Nanobody design against a carrier domain from Phytohabitans rumicis

Our site is marked by a serine at the start of a helix, between an aspartate and a leucine. It belongs to our target, a carrier domain-containing protein from Phytohabitans rumicis, and the binder is a nanobody. Every structure and binding effect here is computed, and none is measured.

The target sequence: MQMADDLRHAGWPAREDIIAILAEVGQRPPELVSERIDSLELARLVYEMEYRYDVHLDLTDERLVQMSTVGGAADVVRAARAAADG

The starting nanobody: QVQLQESGGGLVQAGGSLRLSCAASGSSISDALLDWDRQAPGKQRELVATISSGGTTFYADSVKGRFTISRDNAKNTVYLQMNSLKPEDTAVYYCNALRRDRGGILVAYWGQGTQVTVSS

Here is the predicted structure of the unmutated complex.
Amino acid sequence: MQMADDLRHAGWPAREDIIAILAEVGQRPPELVSERIDSLELARLVYEMEYRYDVHLDLTDERLVQMSTVGGAADVVRAARAAADG
Amino acid sequence: QVQLQESGGGLVQAGGSLRLSCAASGSSISDALLDWDRQAPGKQRELVATISSGGTTFYADSVKGRFTISRDNAKNTVYLQMNSLKPEDTAVYYCNALRRDRGGILVAYWGQGTQVTVSS
């Protein structure tokens, strides 16, 4: 069993999970992560989701816009996981 | 490969206006999500404005109503119109582009920055 399986519960990712990833890639404390995600952060977040966490994202312009916020990114990833499971 | 070059920065009095331009070369950015970010001395970099390839825009609360992002895909250029400038807008402004490369991978491109200084 991979360590990532513990992170794949139905509620993952929550806002806090997205914040933790952005804090790591942006080399900043989580409390300083803004709600708005810039282009560099978004590129790294998508990379982490697809290759580190094995979540396939079908990224249209609409979904990229939705993913430019922390809450939107959590929603898009959760929806992508639900579609893959179901 | 995309190269981004910002221009239009400078020194301006509070209440004044500036228009920043970011010209892309190397390939088209018409399919890109485009940002303006800024970084003031001793502060963290912050997102100022975003415009999607479809024209959807977002603004930081601190600039809403004063700044307008726009794009001209025919000129391969993104703009930031900055009105009612305040000393706290003083920063280096960067333009950024997020687009897919020919392999389908999202890649971010970052400009060198242009200094905006707003005097009181």
């Amino acid at each position: 069993m991979q360590m990532a399986d513990d992170l794949r519960h139905a509620g993952w990712p929550a806002r806090e999970d997205i914040i933790a990833i952005l804090a790591e890639v942006g080399q900043r404390p989580p409390e300083l992560v803004s709600e708005r995600i810039d282009s560099l952060e978004l590129a790294r977040l998508v990379y982490e989701m697809e290759y580190r966490y094995d979540v396939h994202l079908d990224l249209t312009d609409e979904r990229l816009v939705q993913m430019s916020t922390v809450g939107g990114a959590a929603d898009v990833v959760r929806a992508a996981r639900a579609a893959a499971d179901g | 490969q995309v190269q981004l070059q910002e221009s239009g920065g400078g020194l301006v009095q509070a209440g004044g206006s500036l228009r920043l331009s970011c010209a892309a070369s190397g390939s088209s950015i018409s399919d890109a999500l485009l940002d303006w970010d800024r970084q003031a001395p001793g502060k963290q970099r912050e997102l100022v404005a975003t415009i999607s390839s479809g024209g959807t825009t977002f603004y930081a609360d601190s600039v809403k109503g004063r700044f307008t992002i726009s794009r001209d895909n025919a000129k391969n250029t993104v703009y930031l119109q900055m009105n009612s400038l305040k000393p706290e807008d003083t920063a280096v402004y960067y333009c950024n582009a997020l687009r897919r490369d020919r392999g389908g991978i999202l890649v971010a491109y970052w400009g060198q920055g242009t200094q905006v200084t707003v005097s009181s």

Numbering runs sequentially along each chain, with no antibody scheme. That serine is the target's Ser39, and it hydrogen-bonds with the binder's Asp35. Nearby, the target offers hydrophobic side chains, including Leu40, Leu42, Val46 and Leu64, and an acidic Asp61. Substitutions are always in the binder, and each design is compared with the baseline, the best design so far.

Design 1. We put glycine in place of Ser52, tyrosine in place of Gly54, proline in place of Arg100 and tyrosine in place of Leu106. The leucine rests against the target's Val46 and Leu64, while the others graze its Asp61, Val65 or Leu59. On the matter of these substitutions, predicted binding suffers greatly. No reliable binding geometry emerges, and we cannot single out a cause.

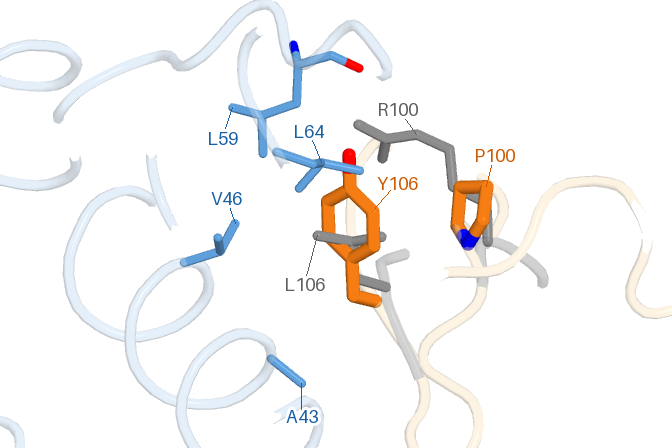
Tyrosine in place of Leu106 and proline in place of Arg100, overlaid on the baseline pose near the target's Val46, Leu59 and Leu64, with old side chains gray, new ones orange and target residues blue. Each close-up shows one of several predicted models, with close polar atoms joined by dashes; the description keeps to bonds found in a majority of the models.

Design 2. Now take isoleucine in place of Ala108, a CDR3 residue lying against the target's Leu40. With this variant, predicted affinity falls far below the baseline. The binder's position becomes uncertain. Both residues are hydrophobic, so the likely trouble is size: a branched side chain may not fit where a methyl group does.

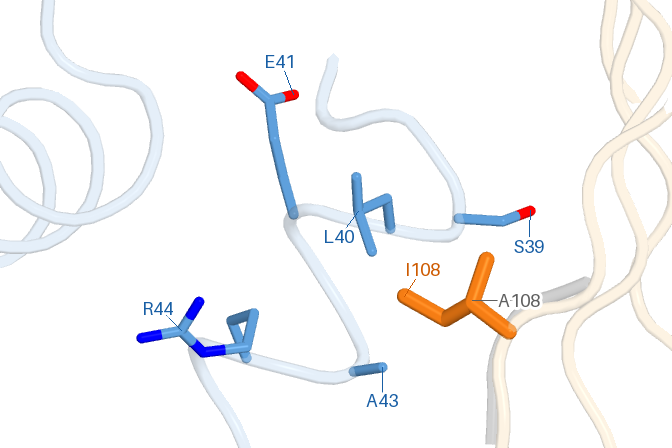
Isoleucine in place of Ala108, overlaid on the baseline pose beside the target's Ser39, Leu40 and Ala43.

Design 3. Here we have tryptophan in place of Phe58, a CDR2 ring touching the target's Arg36 and Val65. Owing to this substitution, the modelled complex weakens. Tryptophan keeps Arg36 but leaves Val65, and the binder's Gln44 loses its hydrogen bond to the target's Arg28. The larger ring may shift how the binder sits.

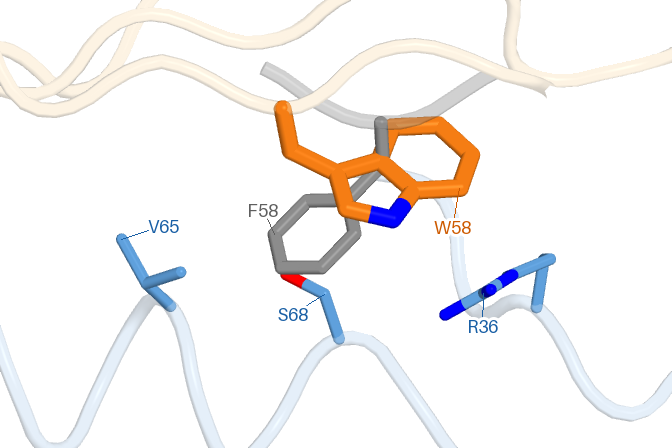
Tryptophan in place of Phe58, with the target's Arg36, Val65 and Ser68.

Design 4. Next door, we try tryptophan in place of Tyr59, which only brushes the target's Arg36. Predicted binding suffers, and the arrangement of the complex is unclear. So marginal a contact does not explain the result.

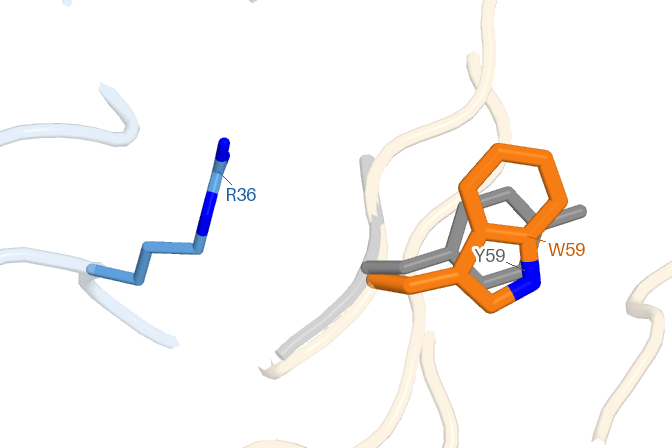
Tryptophan in place of Tyr59, with the target's Arg36.

Design 5. Consider proline in place of Leu98, which sits in CDR3 against the target's Ser39, Leu42 and Ala43. This variant's computed affinity decreases relative to the baseline. We get no dependable placement. Proline restricts the backbone and lacks an amide hydrogen, so it may distort the base of the loop.

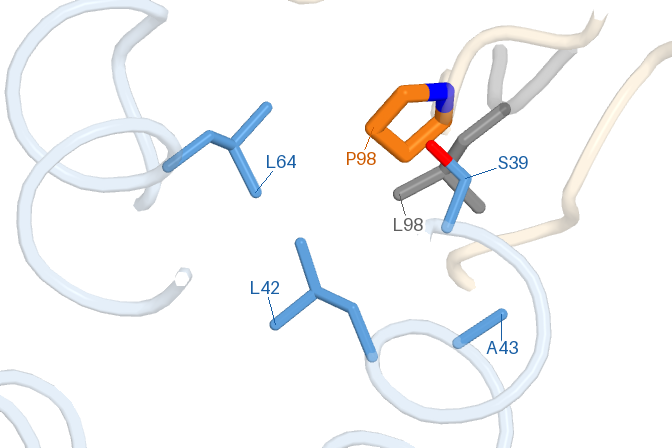
Proline in place of Leu98, with the target's Ser39, Leu42 and Ala43.

Design 6. We put asparagine in place of Ser52, a CDR2 residue in faint contact with the target's Asp61 and Val65. With that change, the predicted complex weakens sharply. The binder finds no settled position. Asparagine is still polar, but perhaps its longer amide cannot fit where the small hydroxyl does.

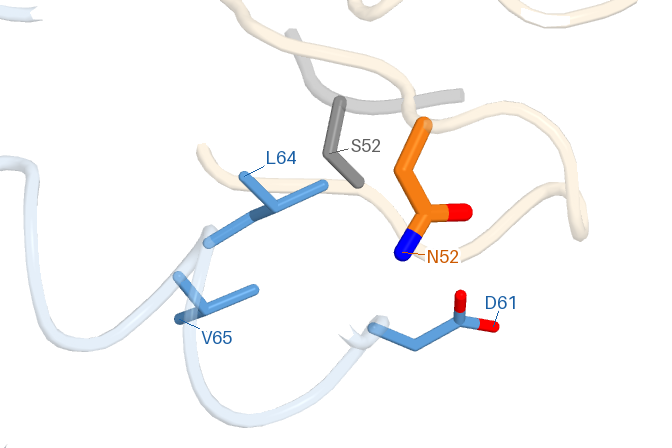
Asparagine in place of Ser52, with the target's Asp61, Leu64 and Val65.

Design 7. In the same loop comes tryptophan in place of Gly54, which skims the target's Asp61. As for binding, the prediction suffers badly. There are no trustworthy contacts to read. A large ring may crowd the aspartate, or the loop may need glycine's backbone freedom.

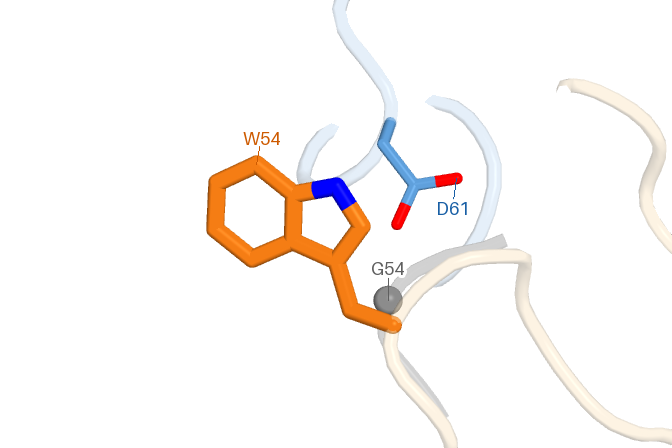
Tryptophan in place of Gly54, overlaid on the baseline pose near the target's Asp61.

Design 8. Now we try tyrosine in place of Leu98, the neighbor of the target's Ser39, Leu42 and Ala43. The variant has lower predicted affinity than the baseline, and its docking is uncertain. A long, rigid ring is probably hard to accommodate so close to the target's helix.

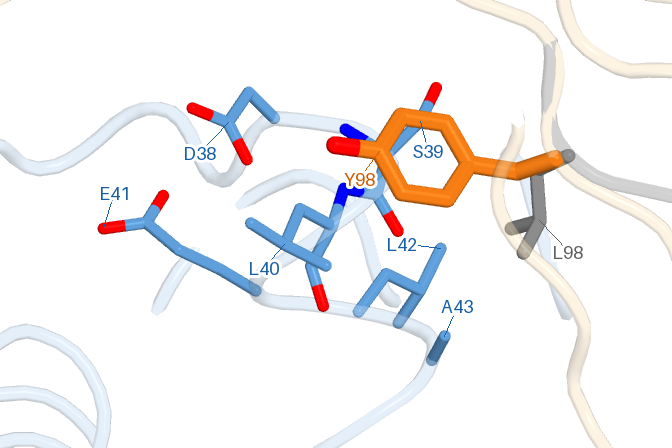
Tyrosine in place of Leu98, overlaid on the baseline pose near the target's Ser39, Leu42 and Ala43.

Design 9. Take asparagine in place of Leu106, the CDR3 side chain against the target's Val46 and Leu64. Owing to the asparagine, the modelled complex weakens greatly. No clear binding mode remains. The two residues are similar in size, which points to polarity: an amide gives up water and gets no hydrogen bonds back from hydrocarbon.

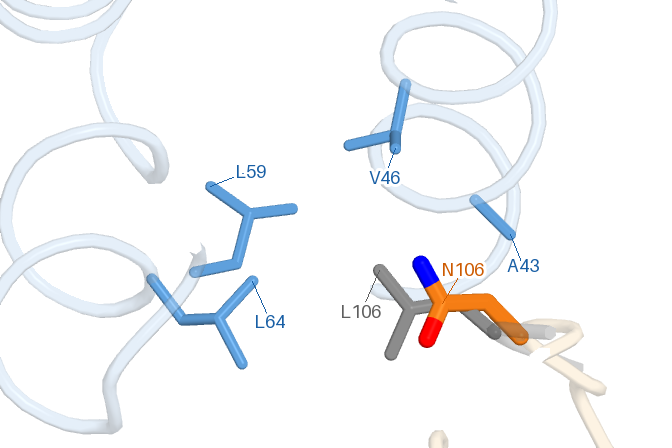
Asparagine in place of Leu106, overlaid on the baseline pose near the target's Val46, Leu59 and Leu64.

Design 10. Here is isoleucine in place of Ser52, at the edge of the target's Asp61 and Val65. On this substitution, predicted binding suffers, though less than with asparagine. The geometry is again unreliable. A polar and a hydrophobic replacement both lose ground, suggesting limited room or a need for the hydroxyl.

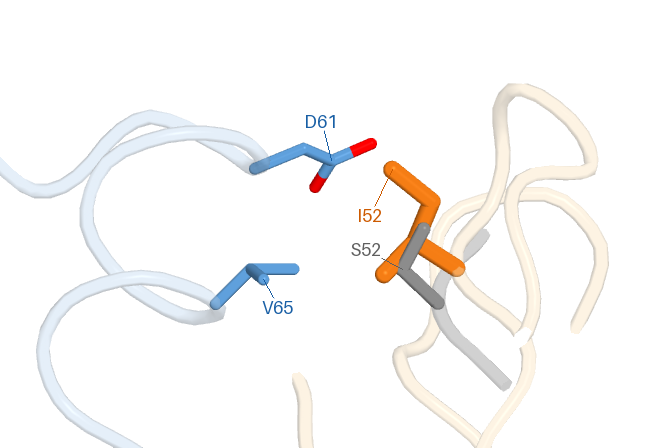
Isoleucine in place of Ser52, with the target's Asp61 and Val65.

Design 11. We put asparagine in place of Arg100, a CDR3 residue that just reaches the target's Leu59. For this variant, expected affinity drops below the baseline, and the binder cannot be placed with confidence. That light contact explains little, but losing a positive charge may matter against an acidic target.

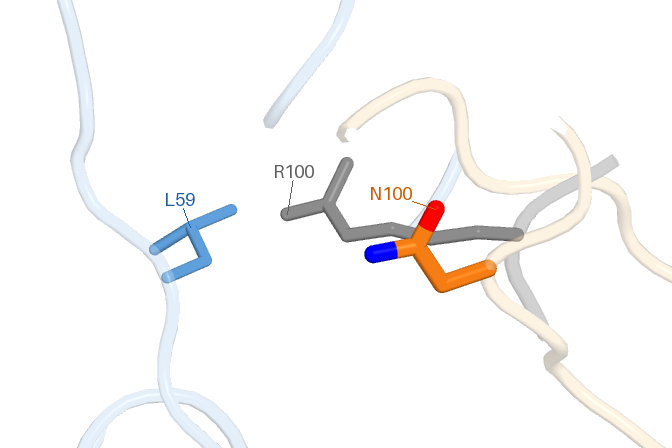
Asparagine in place of Arg100, overlaid on the baseline pose near the target's Leu59.

Design 12. This one combines isoleucine in place of Asp35, threonine in place of Ser53, serine in place of Phe58 and leucine in place of Ala97. On the target, Asp35 hydrogen-bonds to Ser39, Ser53 hydrogen-bonds to Asp61, and Phe58 meets Arg36 and Val65; Ala97 has no lasting partner. Together they weaken the predicted complex severely, leaving no credible arrangement. Isoleucine cannot make the aspartate's hydrogen bonds, but any of the substitutions could contribute.

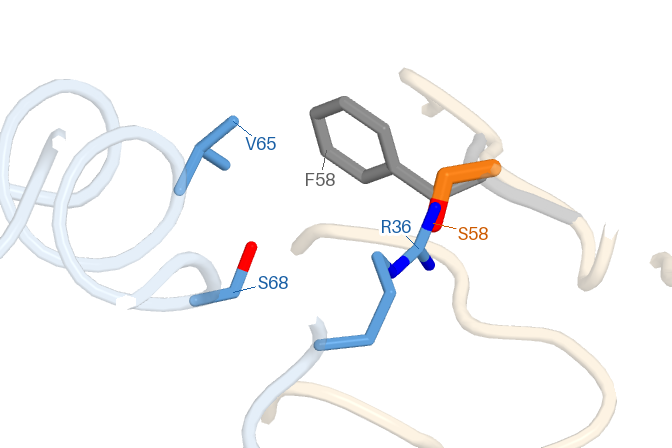
Serine in place of Phe58, overlaid on the baseline pose near the target's Arg36, Val65 and Ser68.

Design 13. Now alanine in place of Gly54 adds just a methyl group beside the target's Asp61. On the matter of that methyl, computed binding suffers greatly. The binder's placement is in doubt. Since alanine and tryptophan both cost so much, this position probably needs glycine's backbone shape or has no room for a side chain.

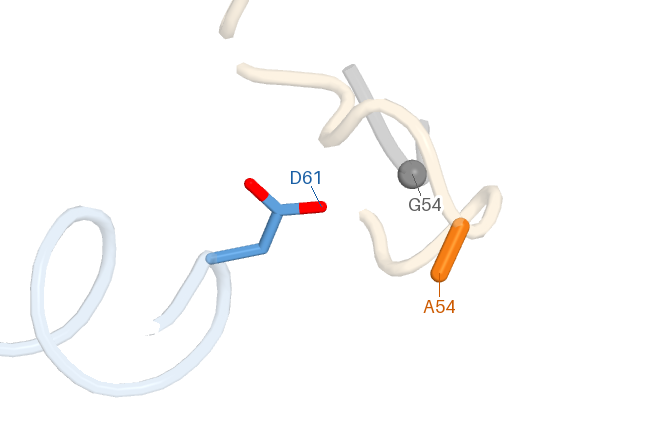
Alanine in place of Gly54, with the target's Asp61.

Design 14. We combine phenylalanine in place of Asp35, leucine in place of Ser53, asparagine in place of Leu98 and isoleucine in place of Leu106. The first two original residues hydrogen-bond to the target's Ser39 and Asp61, and the leucines cover its Leu42, Ala43, Val46 and Leu64. Predicted affinity is far lower than the baseline's, with no well-defined docking. Hydrophobic groups now replace hydrogen-bonding ones, a plausible cost that we cannot separate from the rest.

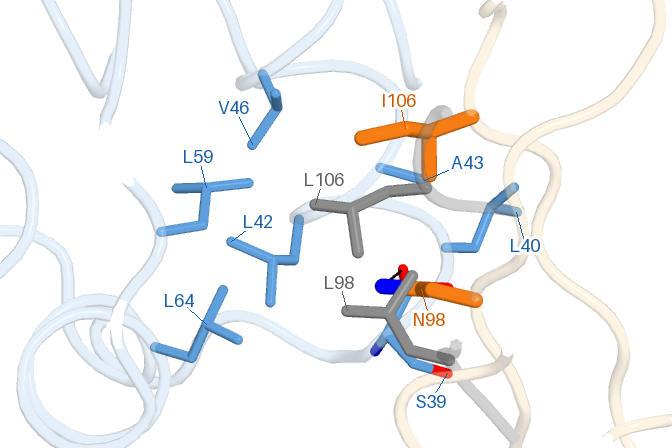
Isoleucine in place of Leu106 and asparagine in place of Leu98, with the target's Ser39, Leu42, Val46 and Leu64.

Design 15. Next come tyrosine in place of Ser53, glutamine in place of Phe58, glutamine in place of Leu98 and lysine in place of Arg100. In order, the original residues meet the target's Asp61, its Arg36 and Val65, the helix at Ser39 and, faintly, Leu59. Owing to this set, the modelled complex weakens markedly. Its geometry is unresolved. The glutamines make hydrophobic contact points polar, though no substitution is isolated.

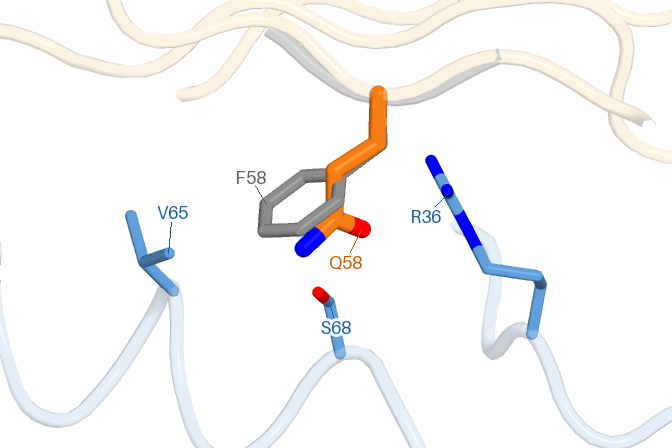
Glutamine in place of Phe58, overlaid on the baseline pose near the target's Arg36, Val65 and Ser68.

Design 16. Consider arginine in place of Leu98, facing the target's Ser39, Leu42 and Ala43. Here predicted binding suffers heavily, and no convincing complex forms. The likely reason is a long, charged side chain confined against a mostly nonpolar surface.

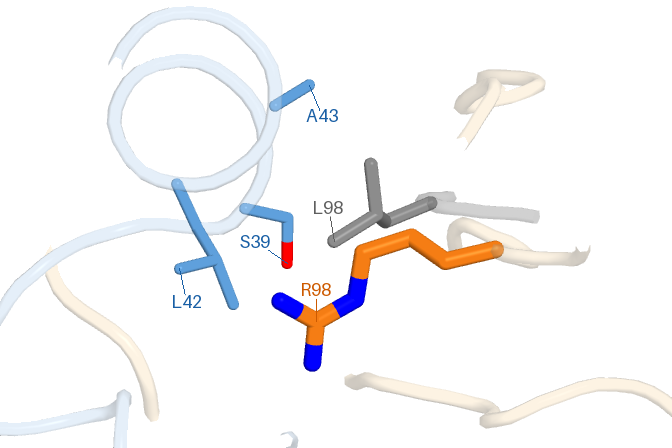
Arginine in place of Leu98, with the target's Ser39, Leu42 and Ala43.

Design 17. In CDR1, we put phenylalanine in place of Leu33, which grazes the target's Ser39 and Leu42. This variant's predicted affinity increases, and it becomes the baseline. The ring settles against the target's Val65 and Ser68, and its backbone hydrogen-bonds to Ser39. The binder's Asn96 now meets the target's Leu40, and Asp35 moves against the target's Asp38, despite their like charges. The added packing probably outweighs that repulsion. The binder's Gln44 loses its bond to the target's Arg28, as in design 3, so that bond appears dispensable.

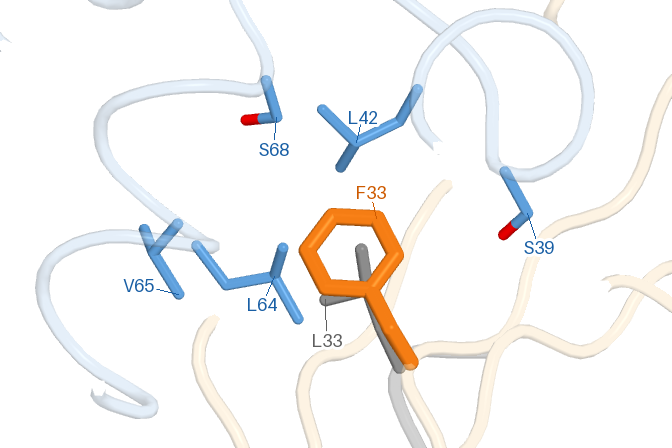
Phenylalanine in place of Leu33, with the target's Ser39, Leu42, Val65 and Ser68.

Design 18. Keeping Phe33, we add asparagine in place of Asp35, arginine in place of Ser52, isoleucine in place of Leu98 and asparagine in place of Arg100. On the target, Asp35 hydrogen-bonds to Ser39 beside Asp38, Ser52 brushes Val65, Leu98 lies on the helix, and Arg100 now hydrogen-bonds to the backbone of Leu59. With these changes, the predicted complex weakens drastically and has no dependable geometry. Any relief of charge repulsion is hidden, perhaps by the changes at 52 and 100, positions where single substitutions were already costly.

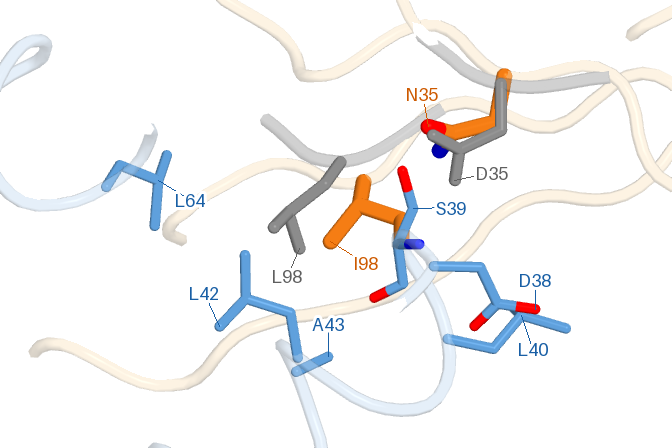
Isoleucine in place of Leu98 and asparagine in place of Asp35, overlaid on the baseline pose near the target's Asp38, Ser39 and Leu42.

Design 19. We put leucine back in place of Phe33, with phenylalanine in place of Leu34, alanine in place of Leu98 and phenylalanine in place of Leu106. On the target, Phe33 meets Ser39, Val65 and Ser68, Leu34 skims Ser39, Leu98 touches Ser39, Leu42 and Ala43, and Leu106 touches Val46 and Leu64. On the matter of this combination, predicted binding improves, and all the substitutions carry forward. Phe106 spreads across the target's Leu42, Ala43, Val46, Leu59 and Leu64, while Ala98 retains only Ser39. Leu33 makes glancing contacts, and Phe34 has no steady partner. The binder's Ser52 and the backbones of Ser53 and Gly54 gain hydrogen bonds to the target's Asp61, while Arg100 lets go of Leu59. Plausibly, the small alanine makes room for the ring, but neither is tested alone.

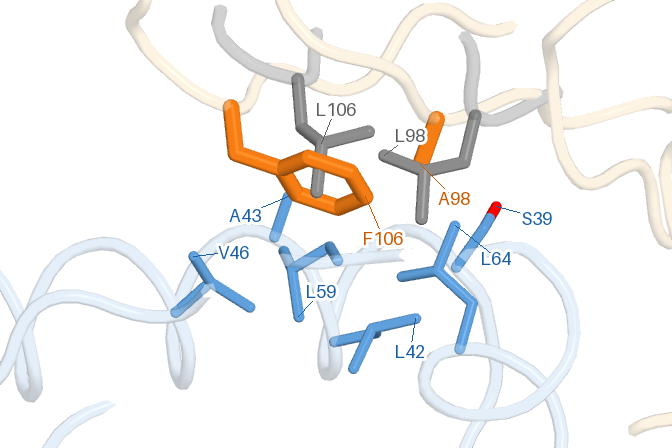
Phenylalanine in place of Leu106 and alanine in place of Leu98, with the target's Ser39, Leu42, Ala43, Val46, Leu59 and Leu64.

Design 19 is the best overall, with a confidently modelled interface and predicted binding far better than at the start. It differs from the starting nanobody by Phe34, Ala98 and Phe106.

Its sequence: QVQLQESGGGLVQAGGSLRLSCAASGSSISDALFDWDRQAPGKQRELVATISSGGTTFYADSVKGRFTISRDNAKNTVYLQMNSLKPEDTAVYYCNAARRDRGGIFVAYWGQGTQVTVSS

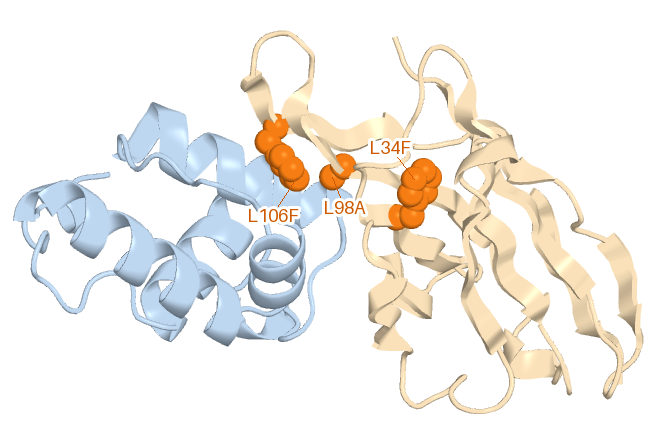
The whole final complex, with the target pale blue, the binder pale orange and the side chains that differ from the start as orange spheres.

So what does this target want? The predictions favor a hydrophobic side chain at binder position 106, covering the target's patch from Leu42 to Leu64, with the best result coming from phenylalanine alongside a small residue at 98. Against the target's Leu40, they favor keeping Ala108 small, with the binder's Asn96 and Trp110 also in contact. Phenylalanine at 33 helps on its own, but the best design does without it.

Among the polar contacts, the predictions favor a compact Ser52, Ser53 and Gly54 loop donating hydrogen bonds to the target's Asp61. The best design keeps Asp35 on the target's Ser39, although that aspartate is never changed alone. It also keeps Phe58 on the target's Arg36, and Arg100, which now forms a salt bridge with the target's Glu50 and a hydrogen bond to the backbone of Leu57.

The predictions argue against adding bulk at binder positions 52, 54, 58, 59 and 108, against proline, tyrosine or arginine at 98, and against asparagine at 100 or 106.